Designing a nanobody against a Rhodobacterales tail assembly chaperone

An arginine on one helix of the target, a tail assembly chaperone from Rhodobacterales, offers a binder both a positive charge to pair with and a long side chain to lie against. Around it is a mostly helical surface of mixed nonpolar and charged residues.

Target sequence: MTKFILADTPRYWWPVVVNMPDTDNPGQFAERTFKVLFEPRDQDAEAAERACVLAILDVEEQLKEDRMSLAAVIKDWDEIVDTDKTPVPFNAAKVDQMLRQPWARVAVWTAYHESMAGGAHLGN

Starting nanobody (VHH), 116 residues: EVQLVESGGGQVETGGSLRLSCQASGSGFSIFEMAWFRQRPGKEREFVATIFTVTGSATYGSSVKGRFTISRDNAKSTVYLQMNSLKPEDTAVYYCYADSNFGVSWGQGTQVTVSS

All structures and binding outcomes here are computed predictions, and none is an experimental measurement. Numbering runs sequentially along each chain and follows no antibody scheme.

In the starting design that arginine, target Arg50, forms a salt bridge with binder Glu33 and lies against binder Phe52. Target Leu54 is surrounded by binder Phe37, Phe47, Thr50 and Tyr97, while target Arg105 pairs with binder Asp99. Every substitution below is in the binder, whose three binding loops are called CDR1, CDR2 and CDR3. Each variant is made from the best design so far and compared with it.

1. You need a binder at least as good as the starting design. Does the variant with S30K, T50Y and V104Y clear that bar? Prediction: No, it falls short. Originally, Ser30 in CDR1 grazes target Val106, Thr50 in CDR2 rests on target Leu54, and Val104 in CDR3 just reaches target Leu63. All three replacements are larger, so crowding is possible, but the variant cannot be placed reliably on the target and no single substitution can be blamed. The starting design stays.

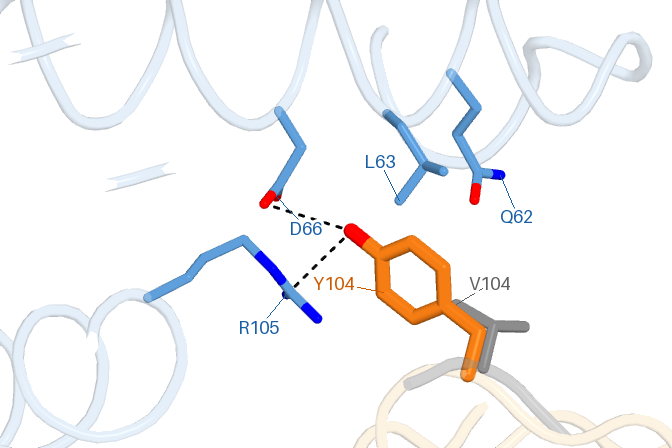
V104Y near target Gln62, Leu63, Asp66 and Arg105, with the old side chain gray, the new one orange and target residues blue. The close-ups each come from a single predicted structure, whose polar contacts are dashed; the text goes by what most predictions agree on, which may be fewer bonds.

2. True or false: G103P strengthens binding to the target? Prediction: False; binding is essentially unchanged. Gly103 in CDR3 skims target Pro102 and Arg105, whereas proline keeps no lasting contact. The binder shifts, bringing its Asn101 onto target Pro102 and its Phe102 onto target Leu63, while its Val54 leaves target Glu114. These gains and losses may cancel, and the proline is not kept.

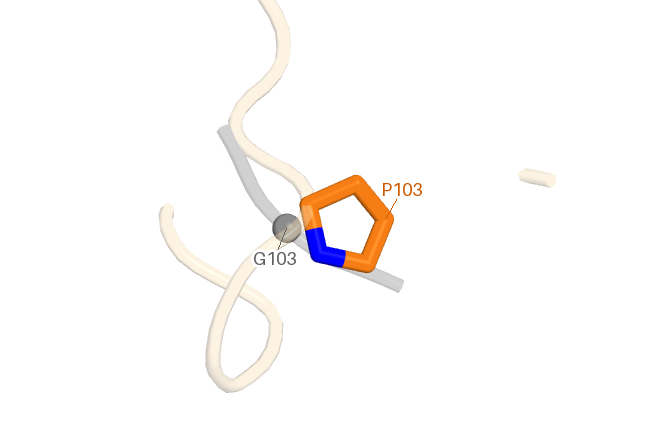
G103P, with the old binder laid onto the new pose and no target residue close enough to draw.

3. Suppose someone swaps in G28P. Is that an upgrade for binding? Prediction: No, more of a wash. Gly28 in CDR1 only brushes target Phe29, and proline finds no consistent partner. Proline restricts a backbone that glycine leaves flexible, but at the fringe of the interface this seems to matter little. Glycine remains.

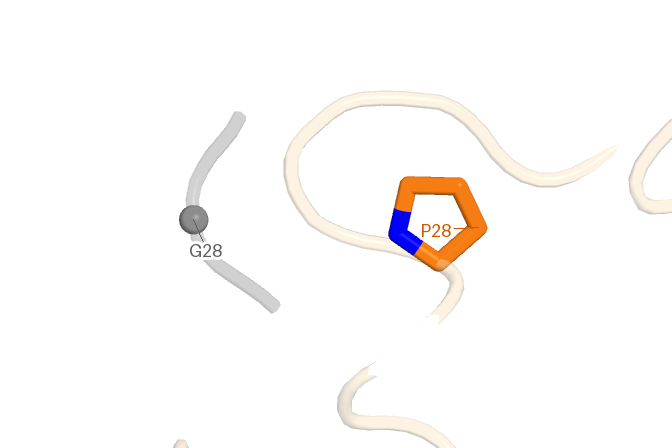
G28P, with the old binder superimposed on the new pose and no target residue within drawing range.

4. Is F52N likely to make the binder stickier toward the target? Prediction: No, likely far less sticky. Phe52 in CDR2 lies against target Arg50 and His113, whose flat side-chain groups make good partners for an aromatic ring. Asparagine is smaller and polar, and probably cannot replace that surface, although the variant yields no dependable pose to check. Phenylalanine stays.

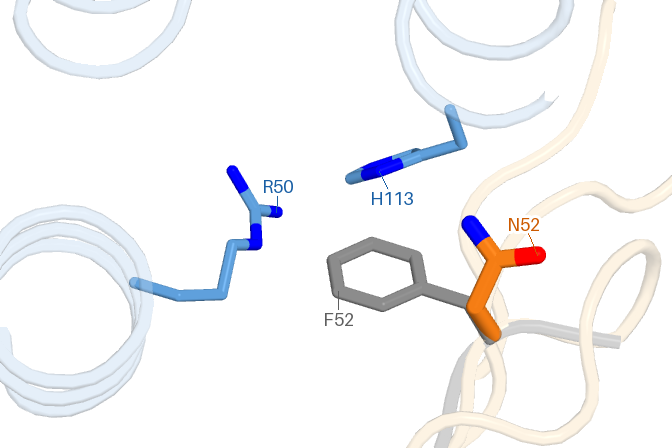
F52N beside target Arg50 and His113.

5. How would you describe the impact of N101I on binding? Prediction: Negligible, most likely. Asn101 in CDR3 lightly touches target Pro102, Trp103 and Val106. Isoleucine settles against the first two, as suits a nonpolar side chain, but the binder moves and its Val54 loses target Glu114. One contact may simply be traded for another, and the substitution is left behind.

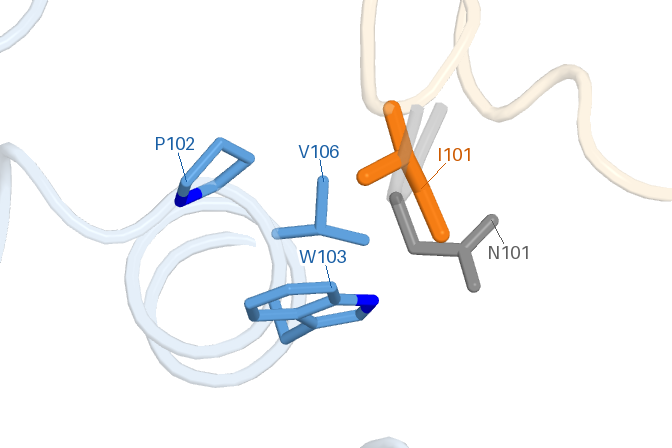
N101I with target Pro102, Trp103 and Val106.

6. Is the variant with G28Y, F32W and N101Q at least as good a binder as the best design so far? Prediction: Yes, and it surpasses it. In CDR1, Phe32 contacts target Val106 and Trp109; the broader tryptophan keeps both and also reaches target Arg50 and His113. Gln101, longer than asparagine, turns light touches on target Trp103 and Val106 into packing. Tyr28 has no stable contact. Fuller coverage by Trp32 and Gln101 is a plausible explanation, but no substitution is tested alone. All three are carried forward.

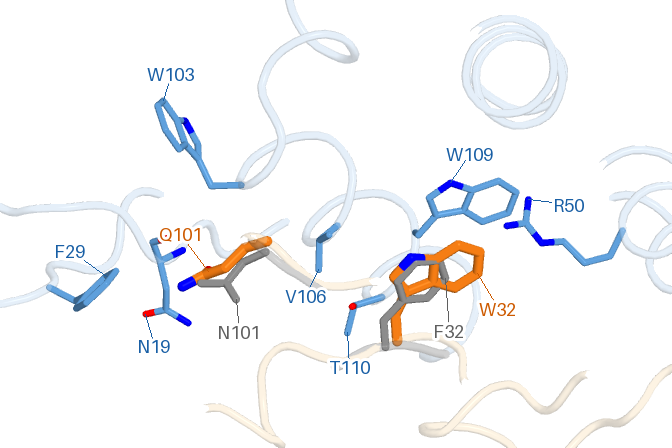
F32W and N101Q among target residues including Arg50, Trp103, Val106 and Trp109.

7. True or false: V104I strengthens binding to the target? Prediction: True, binding improves greatly. In the best design so far, Val104 makes no persistent contact, while isoleucine, one carbon larger, meets target Leu63 in a natural pairing of nonpolar side chains. Elsewhere, binder Phe29 gains target Asn19 and Phe29, and binder Asn74 gains target Leu122. The small addition may therefore help seat the whole nanobody. This variant becomes the best design so far.

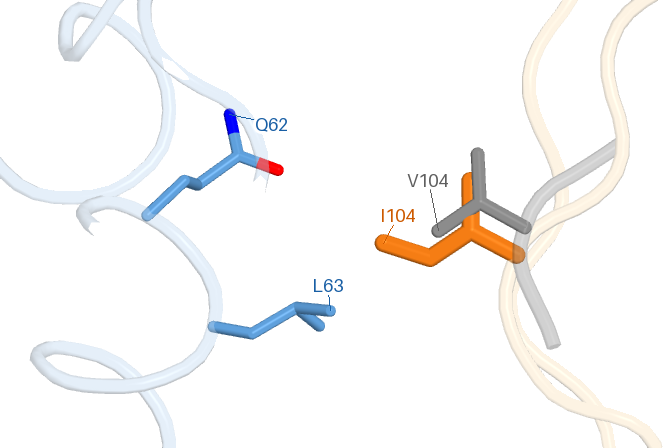
V104I next to target Gln62 and Leu63.

8. Suppose S30R is swapped in. Is that an upgrade for binding? Prediction: No, a large downgrade. Binder Ser30 only grazes target Val106 and Thr110, and arginine presses against both, so the contacts alone do not explain the loss. One possibility is that a bulky charged group is costly beside residues that offer no opposite charge. Serine is retained.

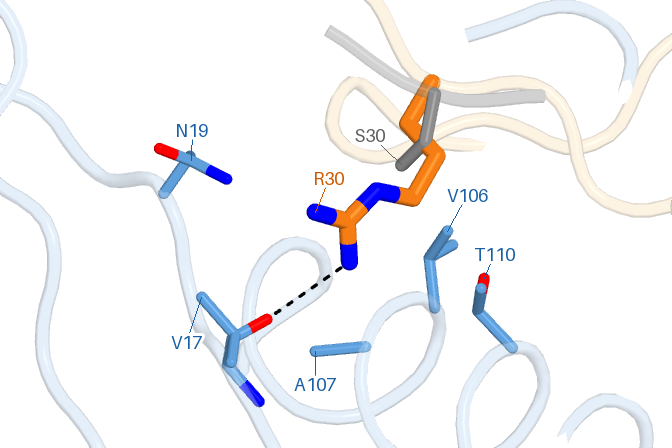
S30R with target Val17, Asn19, Val106, Ala107 and Thr110.

9. Are F52D, S100T and F102R together likely to make the binder stickier? Prediction: No, likely far less sticky. The variant removes the Phe52 ring from target Arg50 and His113, and the Phe102 ring in CDR3 from target Phe29. It also enlarges Ser100, which skims target Pro102 and Val106. No trustworthy pose emerges. Losing Phe52 could be enough, given F52N, but the three effects cannot be separated. None of the substitutions is kept.

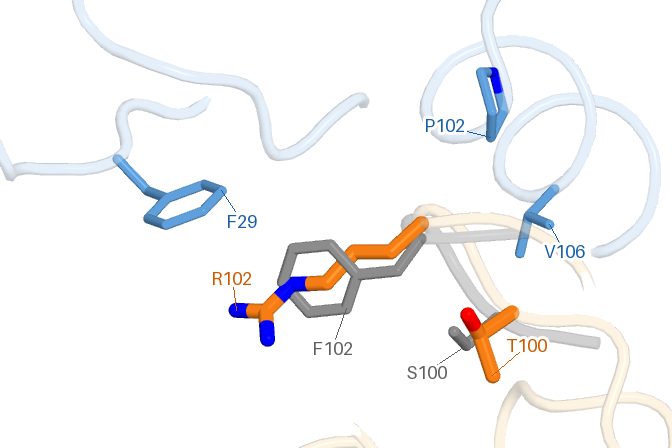
F102R and S100T, laid onto the earlier design's pose, near target Phe29, Pro102 and Val106.

10. How would you describe the combined impact of F29N, W32F and E33F on binding? Prediction: Strongly negative, most likely. These CDR1 substitutions remove the ring that meets target Asn19 and Phe29, shrink the tryptophan that spans target Arg50, Val106, Trp109 and His113, and take away the charge paired with target Arg50. Any of these could contribute, and the modelled complex is too uncertain to reveal new contacts. The variant is set aside.

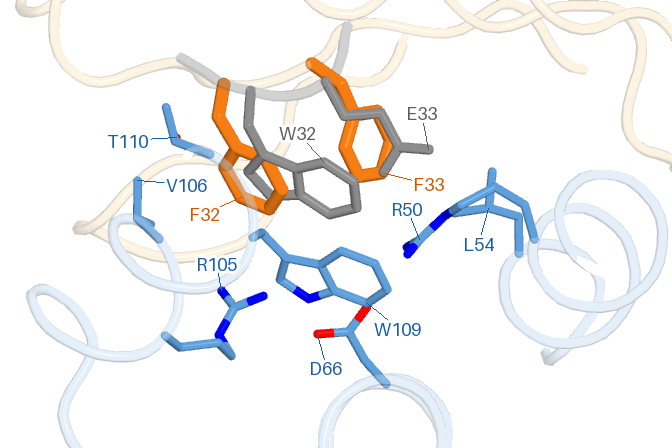
W32F and E33F among target residues including Arg50, Leu54, Val106 and Trp109.

11. You need to match the binding of the best design so far. Does F52G clear that bar? Prediction: No, it falls far short. Glycine leaves no side chain where the ring meets target Arg50 and His113, and again the binder has no reliable placement. Asparagine and glycine each fare badly as single substitutions, which suggests that the missing ring is the shared problem. Phe52 stays.

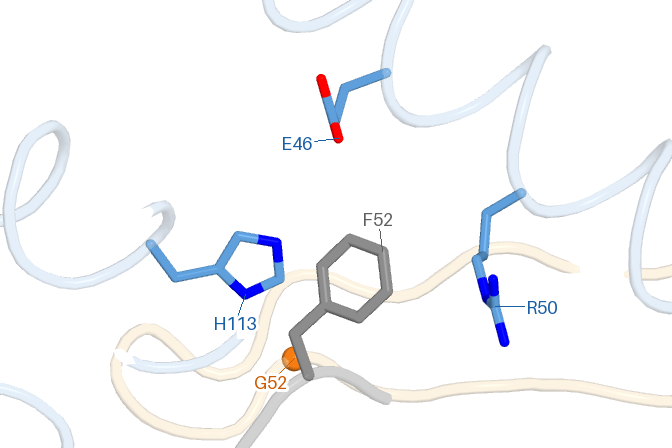
F52G, laid onto the earlier design's pose, with target Glu46, Arg50 and His113.

12. True or false: T59I strengthens binding to the target? Prediction: True, binding improves. At this stage Thr59 in CDR2 rests on target Ala51, whereas isoleucine lies against Ala47 and Arg50 on the same target helix. A fully nonpolar side chain probably suits the alanine and the arginine's carbon stem. Binder Glu33 moves its packing from target Arg50 to Leu54 while keeping its salt bridge, and binder Asn74 leaves target Leu122. T59I is carried forward.

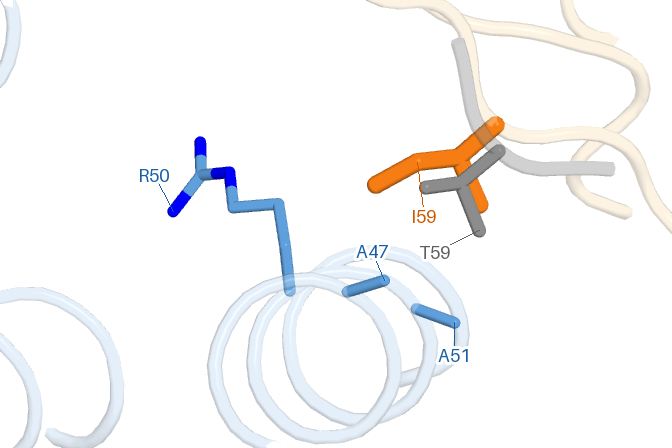
T59I alongside target Ala47, Arg50 and Ala51.

13. Suppose someone introduces V54F. Is that an upgrade for binding? Prediction: No, a downgrade. Val54 in CDR2 sits against target His113 and Glu114. Phenylalanine keeps target Glu114 but exchanges His113 for Thr110. The compact valine may fit this stretch of helix better than a large ring does, and it remains in place.

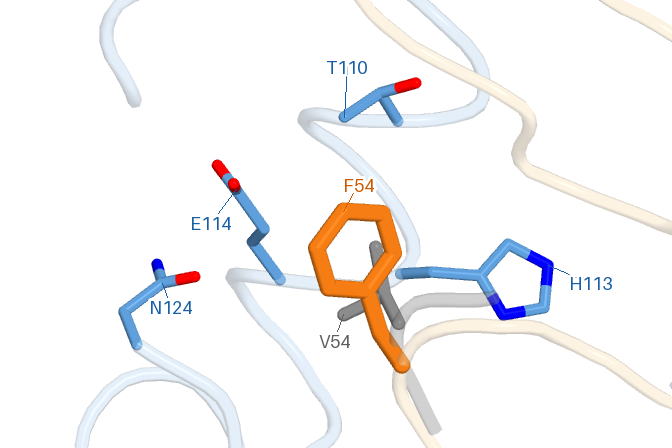
V54F with target Thr110, His113, Glu114 and Asn124.

14. Is D99G likely to make the binder stickier toward the target? Prediction: No, likely much less sticky. Asp99 in CDR3 forms a salt bridge with target Arg105 but also lies near the negative charge of target Asp66. Glycine removes both interactions. The pose shifts, and although binder Phe47 gains target Ala51, binder Phe29 loses target Asn19 and Phe29, and binder Trp32 loses target Arg50. The bridge appears to outweigh the repulsion, and aspartate is retained.

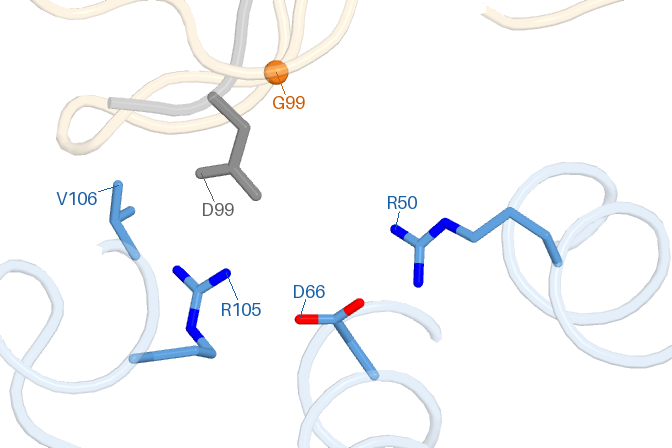
D99G amid target Arg50, Asp66, Arg105 and Val106.

15. How would you describe the impact of I104R on binding? Prediction: Strongly negative, most likely. Like isoleucine, arginine contacts target Leu63, and it adds packing and a hydrogen bond with target Gln62 and a salt bridge with target Asp66. However, its charge lands near target Arg50 and Arg105. Elsewhere, binder Ile59 gains target Ala51 and binder Glu33 loses target Leu54. Repulsion and the cost of burying a charge may exceed what the new bonds provide. Ile104 stays.

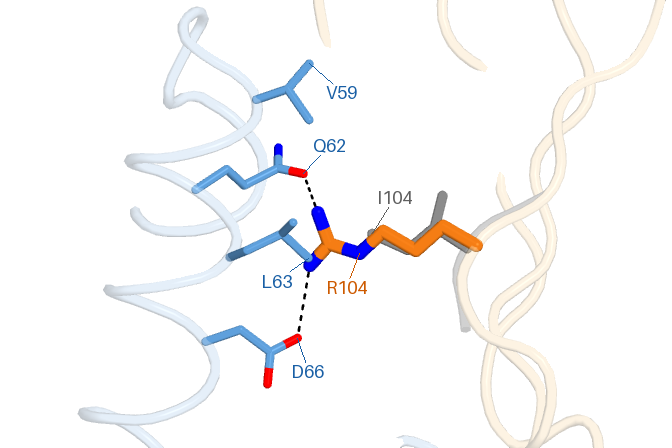
I104R beside target Val59, Gln62, Leu63 and Asp66.

16. Does the D99A variant bind at least as well as the best design so far? Prediction: No, it falls far short. Alanine gives up the bridge to target Arg105 and makes no lasting contact of its own. The binder shifts, and its Phe29 and Trp32 lose the same contacts as with D99G. Since alanine is less flexible than glycine, the shared result points more to the missing carboxylate than to a loosened loop. Asp99 is kept.

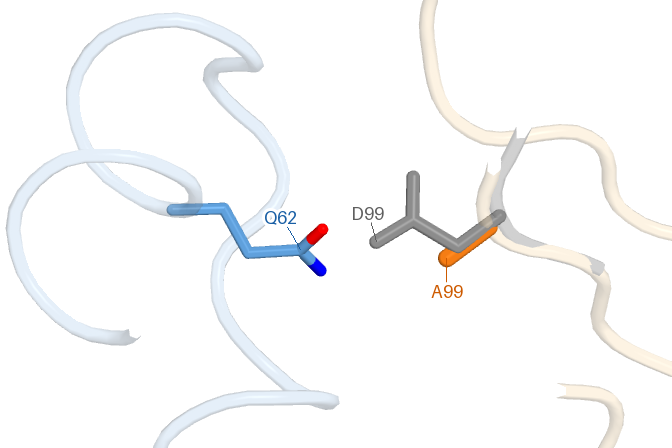
D99A, with the old binder laid onto the new pose, near target Gln62.

The best design overall comes from variant 12 and carries G28Y, F32W, T59I, N101Q and V104I. It is predicted to bind far better than the starting design, and its interface is modelled with confidence.

Final sequence: EVQLVESGGGQVETGGSLRLSCQASGSYFSIWEMAWFRQRPGKEREFVATIFTVTGSAIYGSSVKGRFTISRDNAKSTVYLQMNSLKPEDTAVYYCYADSQFGISWGQGTQVTVSS

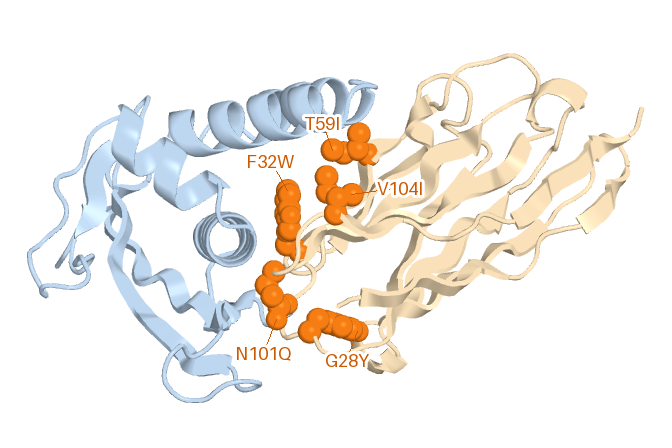
The whole final complex, with the target pale blue, the binder pale orange and the side chains that differ from the start as orange spheres.

The predictions favor a binder that meets target Arg50 and His113 with aromatic rings, here Phe52 and Trp32, and answers the target's arginines with acids: Asp99 for target Arg105 and Glu33 for target Arg50. The evidence is clearest for Phe52 and Asp99, since Trp32 and Glu33 change only alongside other residues. They also favor isoleucine at binder position 104, against target Leu63, and at position 59, against target Ala47 and Arg50. Binder Phe37, Phe47, Thr50 and Tyr97 still enclose target Leu54, binder Phe29 and Phe102 meet target Phe29, and binder Gln101 lies against target Trp103, their backbones hydrogen-bonded.

The predictions disfavor arginine at binder positions 30 and 104, a bulky ring at 54, and loss of the ring at 52 or the acid at 99. Proline at 28 or 103 brings no expected gain. Extra contacts alone are a poor guide here: what the predictions favor is modest nonpolar growth that preserves the aromatic packing and the salt bridges.